Student: What is the target, and where does the binder sit on it?

Tutor: It is a bacterial protein containing a response regulatory domain. The binder, a nanobody, lays its CDR3 loop across a target helix and the neighbouring strands. All structures and outcomes here, whether gains, losses or ties, are computed rather than measured.

Student: Here are the sequences, each numbered sequentially, without antibody numbering.

Target: MARILVIDDDIQICEMLSQMLQKEGFEVAYAENGIKAGRIYRAIFVDLVITDIIMPDKEGLETIVELRRDFPDIKIIAISGGGRVGPEPYLKMAKSMGAMFTFVKPIDRGELVDAIHKALGSEKK

Starting nanobody: QVQLVESGGGSVQAGGSLRLSCAASGSTFSTYTKAWFRQAPGKGREGVAVISRSAYYADAVKGRFTISQDNAKNTLYLQMNSLKPEDTAMYYCAALDAYVDSKDGLNPRLYDYWGQGTQVTVSS

Our reference is the best design so far, initially this one. Is S102P, in CDR3, predicted to raise, lower or preserve binding?

Tutor: It raises predicted binding and becomes the reference. Ser102 only grazes target Glu27, and proline makes no lasting contact. Elsewhere, binder Arg53 gains a hydrogen bond to Ser18, Val100 settles against Ile40, and Lys103 forms a salt bridge with Glu27. Proline may help by stiffening the loop.

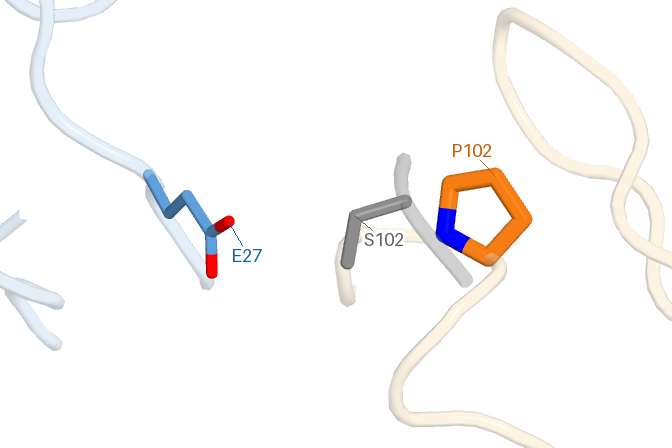
S102P near target Glu27, with the old side chain gray, the new one orange and target residues blue. Each close-up shows one of several predicted models, with close polar atoms joined by dashes; the text counts only contacts that most of the models share.

Student: Does the CDR3 mutant Y99F/R109P/L110Y/D112Y bind less well than the reference?

Tutor: Yes, far less well by prediction, with no reliable pose. The replacements remove the Tyr99 hydroxyl, change the Leu110 that rests on target Ile40 and Ala43, and take away the charge Asp112 pairs with Arg39. Arg109 only brushes Arg39. No single replacement can be blamed.

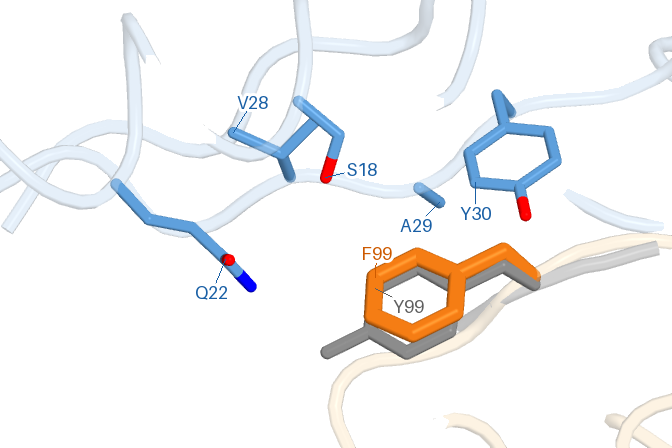
Y99F with target Ser18, Gln22, Val28, Ala29 and Tyr30.

Student: Does D97Y/Y99L/D104E/N107Q, also in CDR3, gain or lose affinity?

Tutor: It loses a great deal of predicted affinity and cannot be placed confidently. In the reference, Asp97 and Asp104 form salt bridges with target Lys36 and Arg3, Tyr99 lies along the Val28 to Tyr30 strand, and Asn107 hydrogen-bonds to the Ala43 backbone. Any of these could be disturbed.

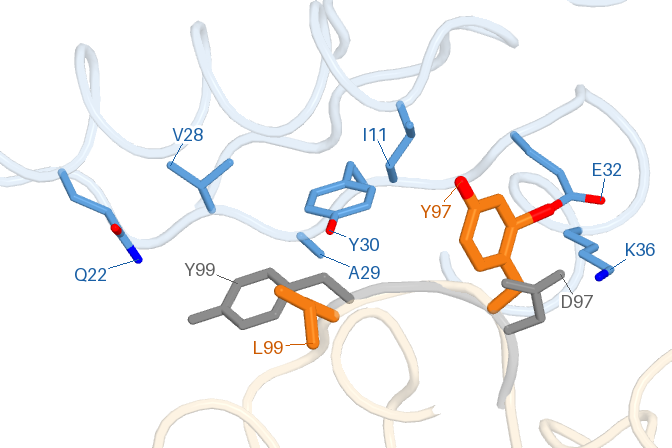
Y99L and D97Y with target Val28, Ala29, Tyr30, Glu32 and Lys36.

Student: Were the binder to carry R53L, in CDR2, how would it fare?

Tutor: Likely far worse than the reference, with no dependable pose. Arg53 hydrogen-bonds to target Ser18 and Gln22. Leucine's side chain cannot, and its greasy bulk may suit this polar patch poorly.

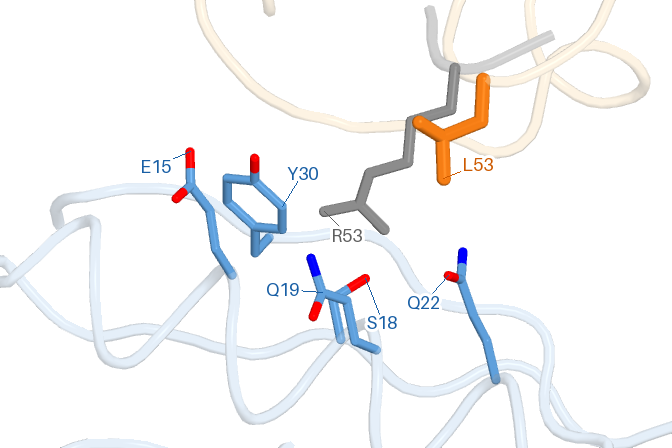
R53L with target Glu15, Ser18, Gln19, Gln22 and Tyr30.

Student: Should D112E raise, lower or preserve binding?

Tutor: It raises predicted binding greatly and is carried forward. Asp112 leans on target Arg39 and pairs with its charge, whereas Glu112 forms a salt bridge with Lys36. The extra methylene presumably lets the acid reach a better position on this basic helix.

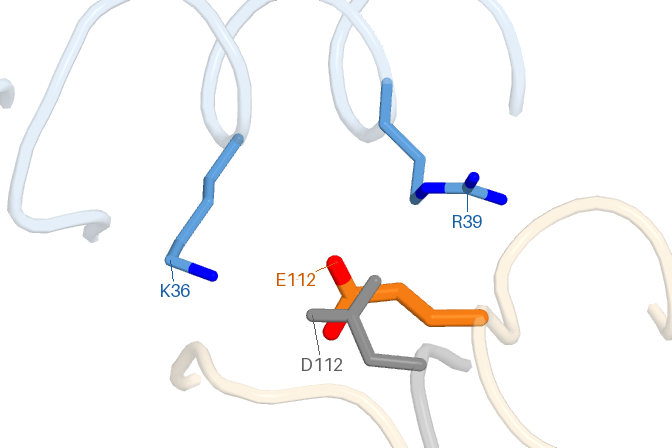
D112E with target Lys36 and Arg39.

Student: Does Y111D, next door, bind less well than this new reference?

Tutor: Yes, it is predicted to bind far less well, and its placement is uncertain. Tyr111 hardly touches target Arg39, so the contacts don't explain the loss. The ring may support the loop's own shape.

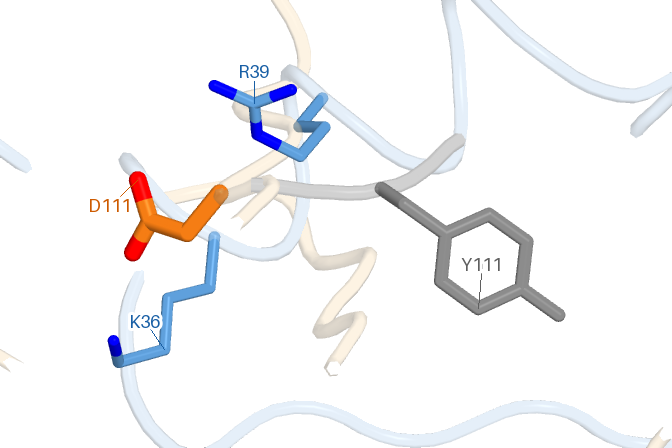
Y111D, overlaid on the reference pose, with target Lys36 and Arg39.

Student: Does D97A/D104T/L110E/Y111H gain or lose affinity?

Tutor: It loses heavily in the prediction, leaving no trustworthy pose. It removes the acids paired with target Lys36 and Arg3, puts a charge where Leu110 meets nonpolar Ile40 and Ala43, and changes Tyr111 too. Their separate costs are unknown.

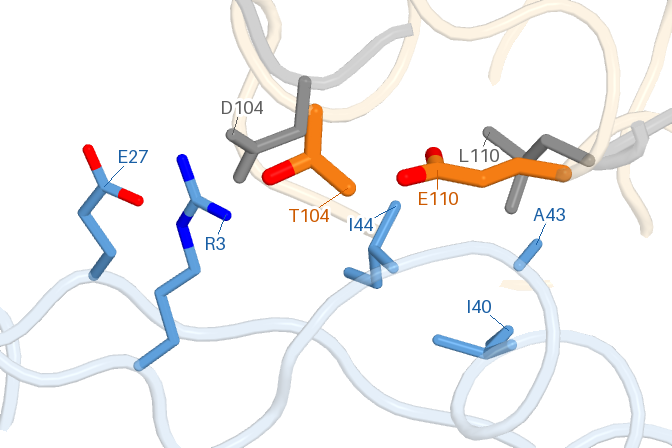
D104T and L110E with target Arg3, Glu27, Ile40, Ala43 and Ile44.

Student: How would a binder carrying D101N, in CDR3, fare?

Tutor: Likely on par with the reference, which stays. Asp101 skims target Gln22 and Val28, while Asn101 hydrogen-bonds to Glu27. An amide suits an acidic neighbour, but the new bond brings no clear benefit.

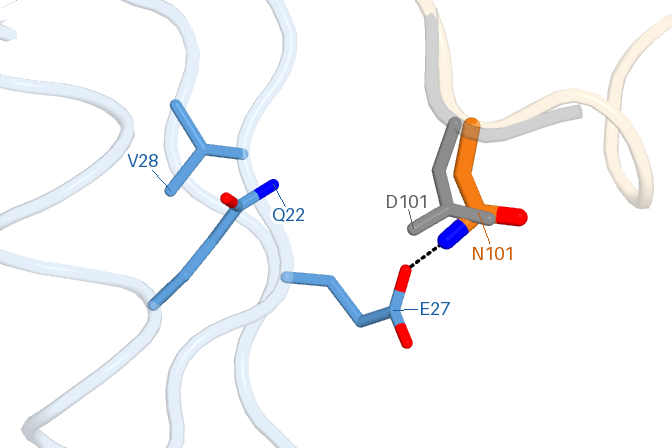
D101N with target Gln22, Glu27 and Val28.

Student: Would R53G/D101N/K103R/N107I raise, lower or preserve binding?

Tutor: It raises predicted binding, and all four replacements enter the reference. Gly53 gives up the hydrogen bond to target Ser18, and Asn101 only grazes Glu27 and Val28. Arg103 keeps the Glu27 salt bridge, though close to the like-charged Arg3. Ile107 trades the bond to Ala43's backbone for light contact with Ala43 and Ile44. Meanwhile, binder Arg109 now rests on Ala43 and hydrogen-bonds to the Arg42 backbone.

No one replacement earns the credit. Arg53 is dispensable in this combination, so lost hydrogen bonds alone may not explain R53L.

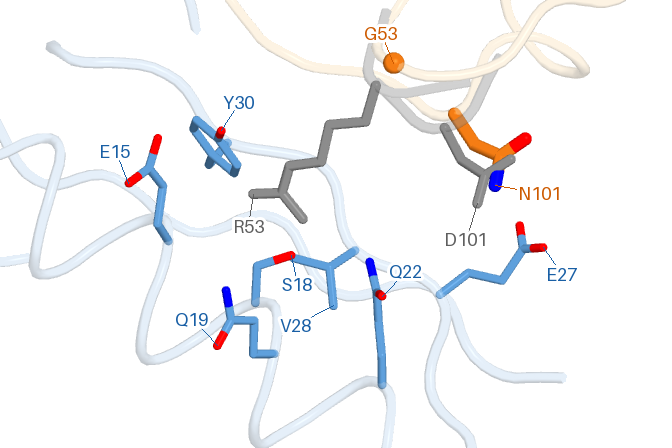
R53G and D101N with target Ser18, Gln22, Glu27 and Val28.

Student: Does L110N bind less well than the reference?

Tutor: Yes, far less well in the model, with no convincing pose. Leu110 covers target Ile40 and Ala43. Asparagine is similar in size but polar, and probably a poor partner for that hydrophobic surface.

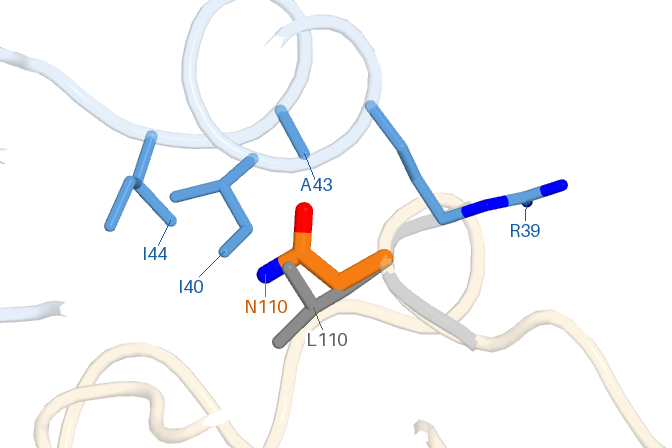
L110N, overlaid on the reference pose, with target Arg39, Ile40, Ala43 and Ile44.

Student: Does Y99L alone gain or lose affinity?

Tutor: Predicted affinity drops sharply, and no reliable pose remains. Tyr99 lies against target Val28 and Tyr30, with a backbone-to-backbone hydrogen bond to Tyr30. Leucine could make that bond too, so the loss probably reflects the missing phenol ring, which may hold the backbone in place.

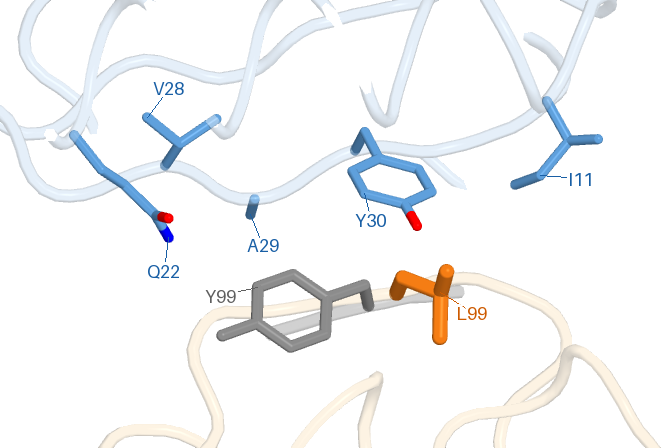
Y99L with target Val28, Ala29 and Tyr30.

Student: Were the binder to carry L96F, in CDR3, how would it do?

Tutor: Likely level with the reference, so it is not kept. Leu96 touches target Ile40, and the larger ring also reaches Lys36 and Arg39. Binder Arg109 gains a backbone hydrogen bond to Arg39, but Tyr111 loses its own, and Glu112 loses its bridge to Lys36. Gains and losses seem to cancel.

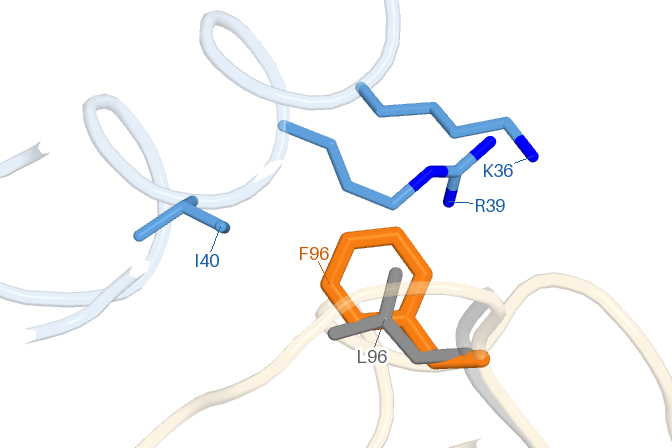
L96F with target Lys36, Arg39 and Ile40.

Student: Is L110F expected to raise, lower or preserve binding?

Tutor: It lowers predicted binding steeply, and the pose becomes uncertain. Taken with L110N, this suggests that the patch at target Ile40 and Ala43 needs leucine's shape as well as its hydrophobicity.

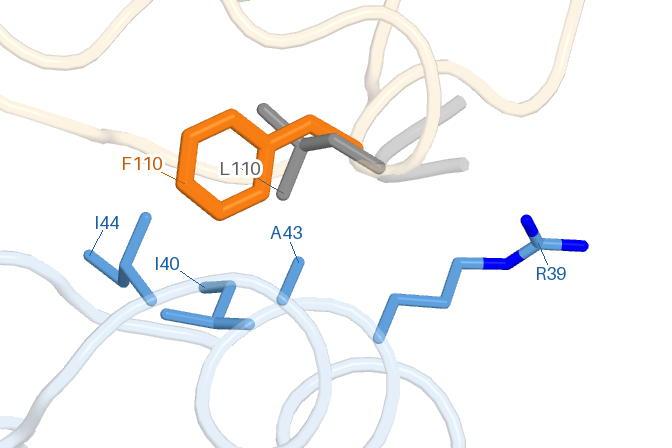
L110F with target Arg39, Ile40, Ala43 and Ile44.

Student: Does E112Y bind less well than the reference?

Tutor: Yes, the prediction is far worse. Tyrosine still leans on target Arg39, and binder Ile107 gains contact with Ala43, but the Lys36 salt bridge is gone. L96F loses that bridge without harm, so the cost may lie more broadly in swapping an acid for a bulky ring beside a basic helix.

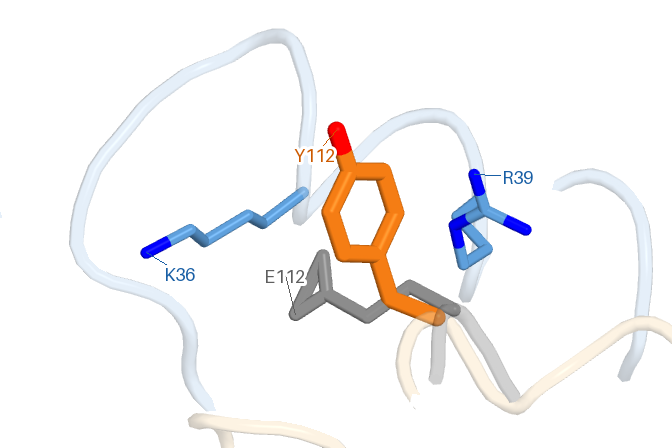
E112Y with target Lys36 and Arg39.

Student: Does V100L gain or lose affinity?

Tutor: It loses much of its predicted affinity. Val100 nestles against target Ala29 and Ile40, whereas leucine only brushes them and Val28. Binder Tyr99 also loses contact with Val28, and Arg109 its bond to Arg42. The longer side chain seems to unseat the loop.

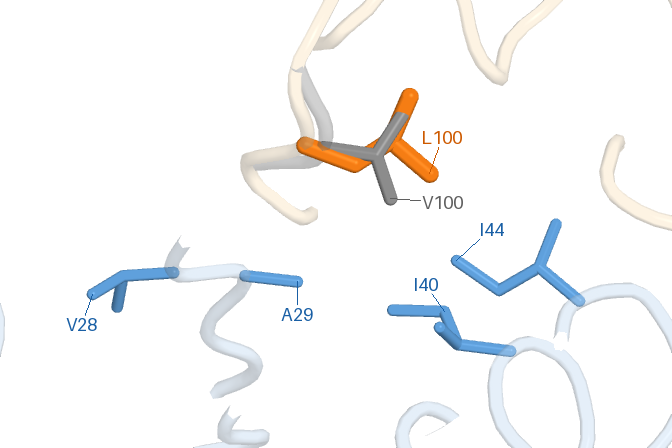
V100L with target Val28, Ala29, Ile40 and Ile44.

Student: How would a binder with V100R/L110F/E112I/Y113P fare?

Tutor: Likely far worse than the reference, with no credible pose. It includes L110F, already harmful alone, puts a long, charged residue where Val100 meets target Ala29 and Ile40, and removes the acid facing Lys36. Tyr113 only grazes Lys36. The effects cannot be separated.

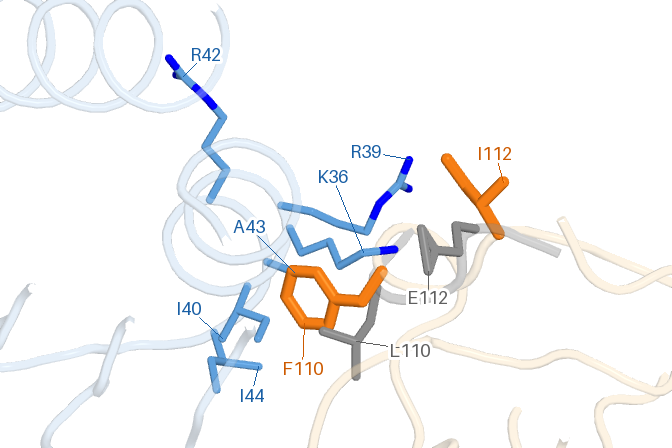
L110F and E112I, overlaid on the reference pose, with target Lys36, Arg39, Ile40 and Ala43.

Student: Which design is best overall?

Tutor: The one carrying R53G/D101N/S102P/K103R/N107I/D112E. It is predicted to bind far better than the start, with a confidently modelled interface.

Final nanobody: QVQLVESGGGSVQAGGSLRLSCAASGSTFSTYTKAWFRQAPGKGREGVAVISGSAYYADAVKGRFTISQDNAKNTLYLQMNSLKPEDTAMYYCAALDAYVNPRDGLIPRLYEYWGQGTQVTVSS

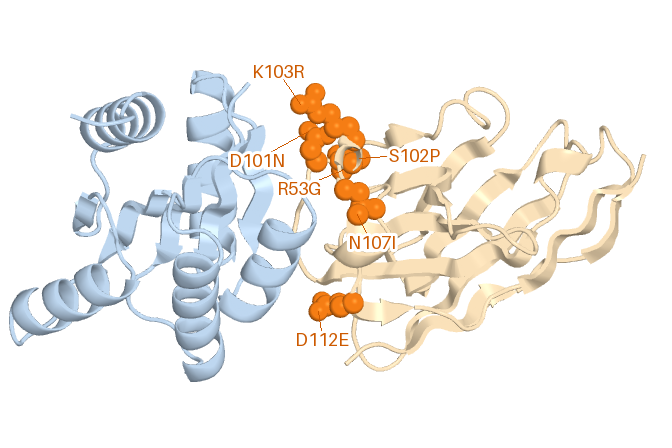
The final complex, with the target pale blue, the binder pale orange and side chains that differ from the start as orange spheres.

Student: So what does this target want from a binder?

Tutor: The predictions favor a CDR3 with a closely fitted nonpolar centre: Tyr99 along the target strand at Val28 and Tyr30, compact Val100 on Ala29 and Ile40, and Leu110 on Ile40 and Ala43. Position 96 accepts leucine or phenylalanine. Pro102 and Tyr111 are favored too, perhaps for shaping the loop.

Around that centre, they favor complementary charges, most clearly glutamate at 112, facing target Lys36 and Arg39. Binder Asp97, Arg103 and Asp104 pair with Lys36, Glu27 and Arg3, respectively, though none is tested alone.

They argue against extra bulk at 100, a polar or aromatic residue at 110, leucine at 53 or 99, aspartate at 111, and giving up the acid at 112.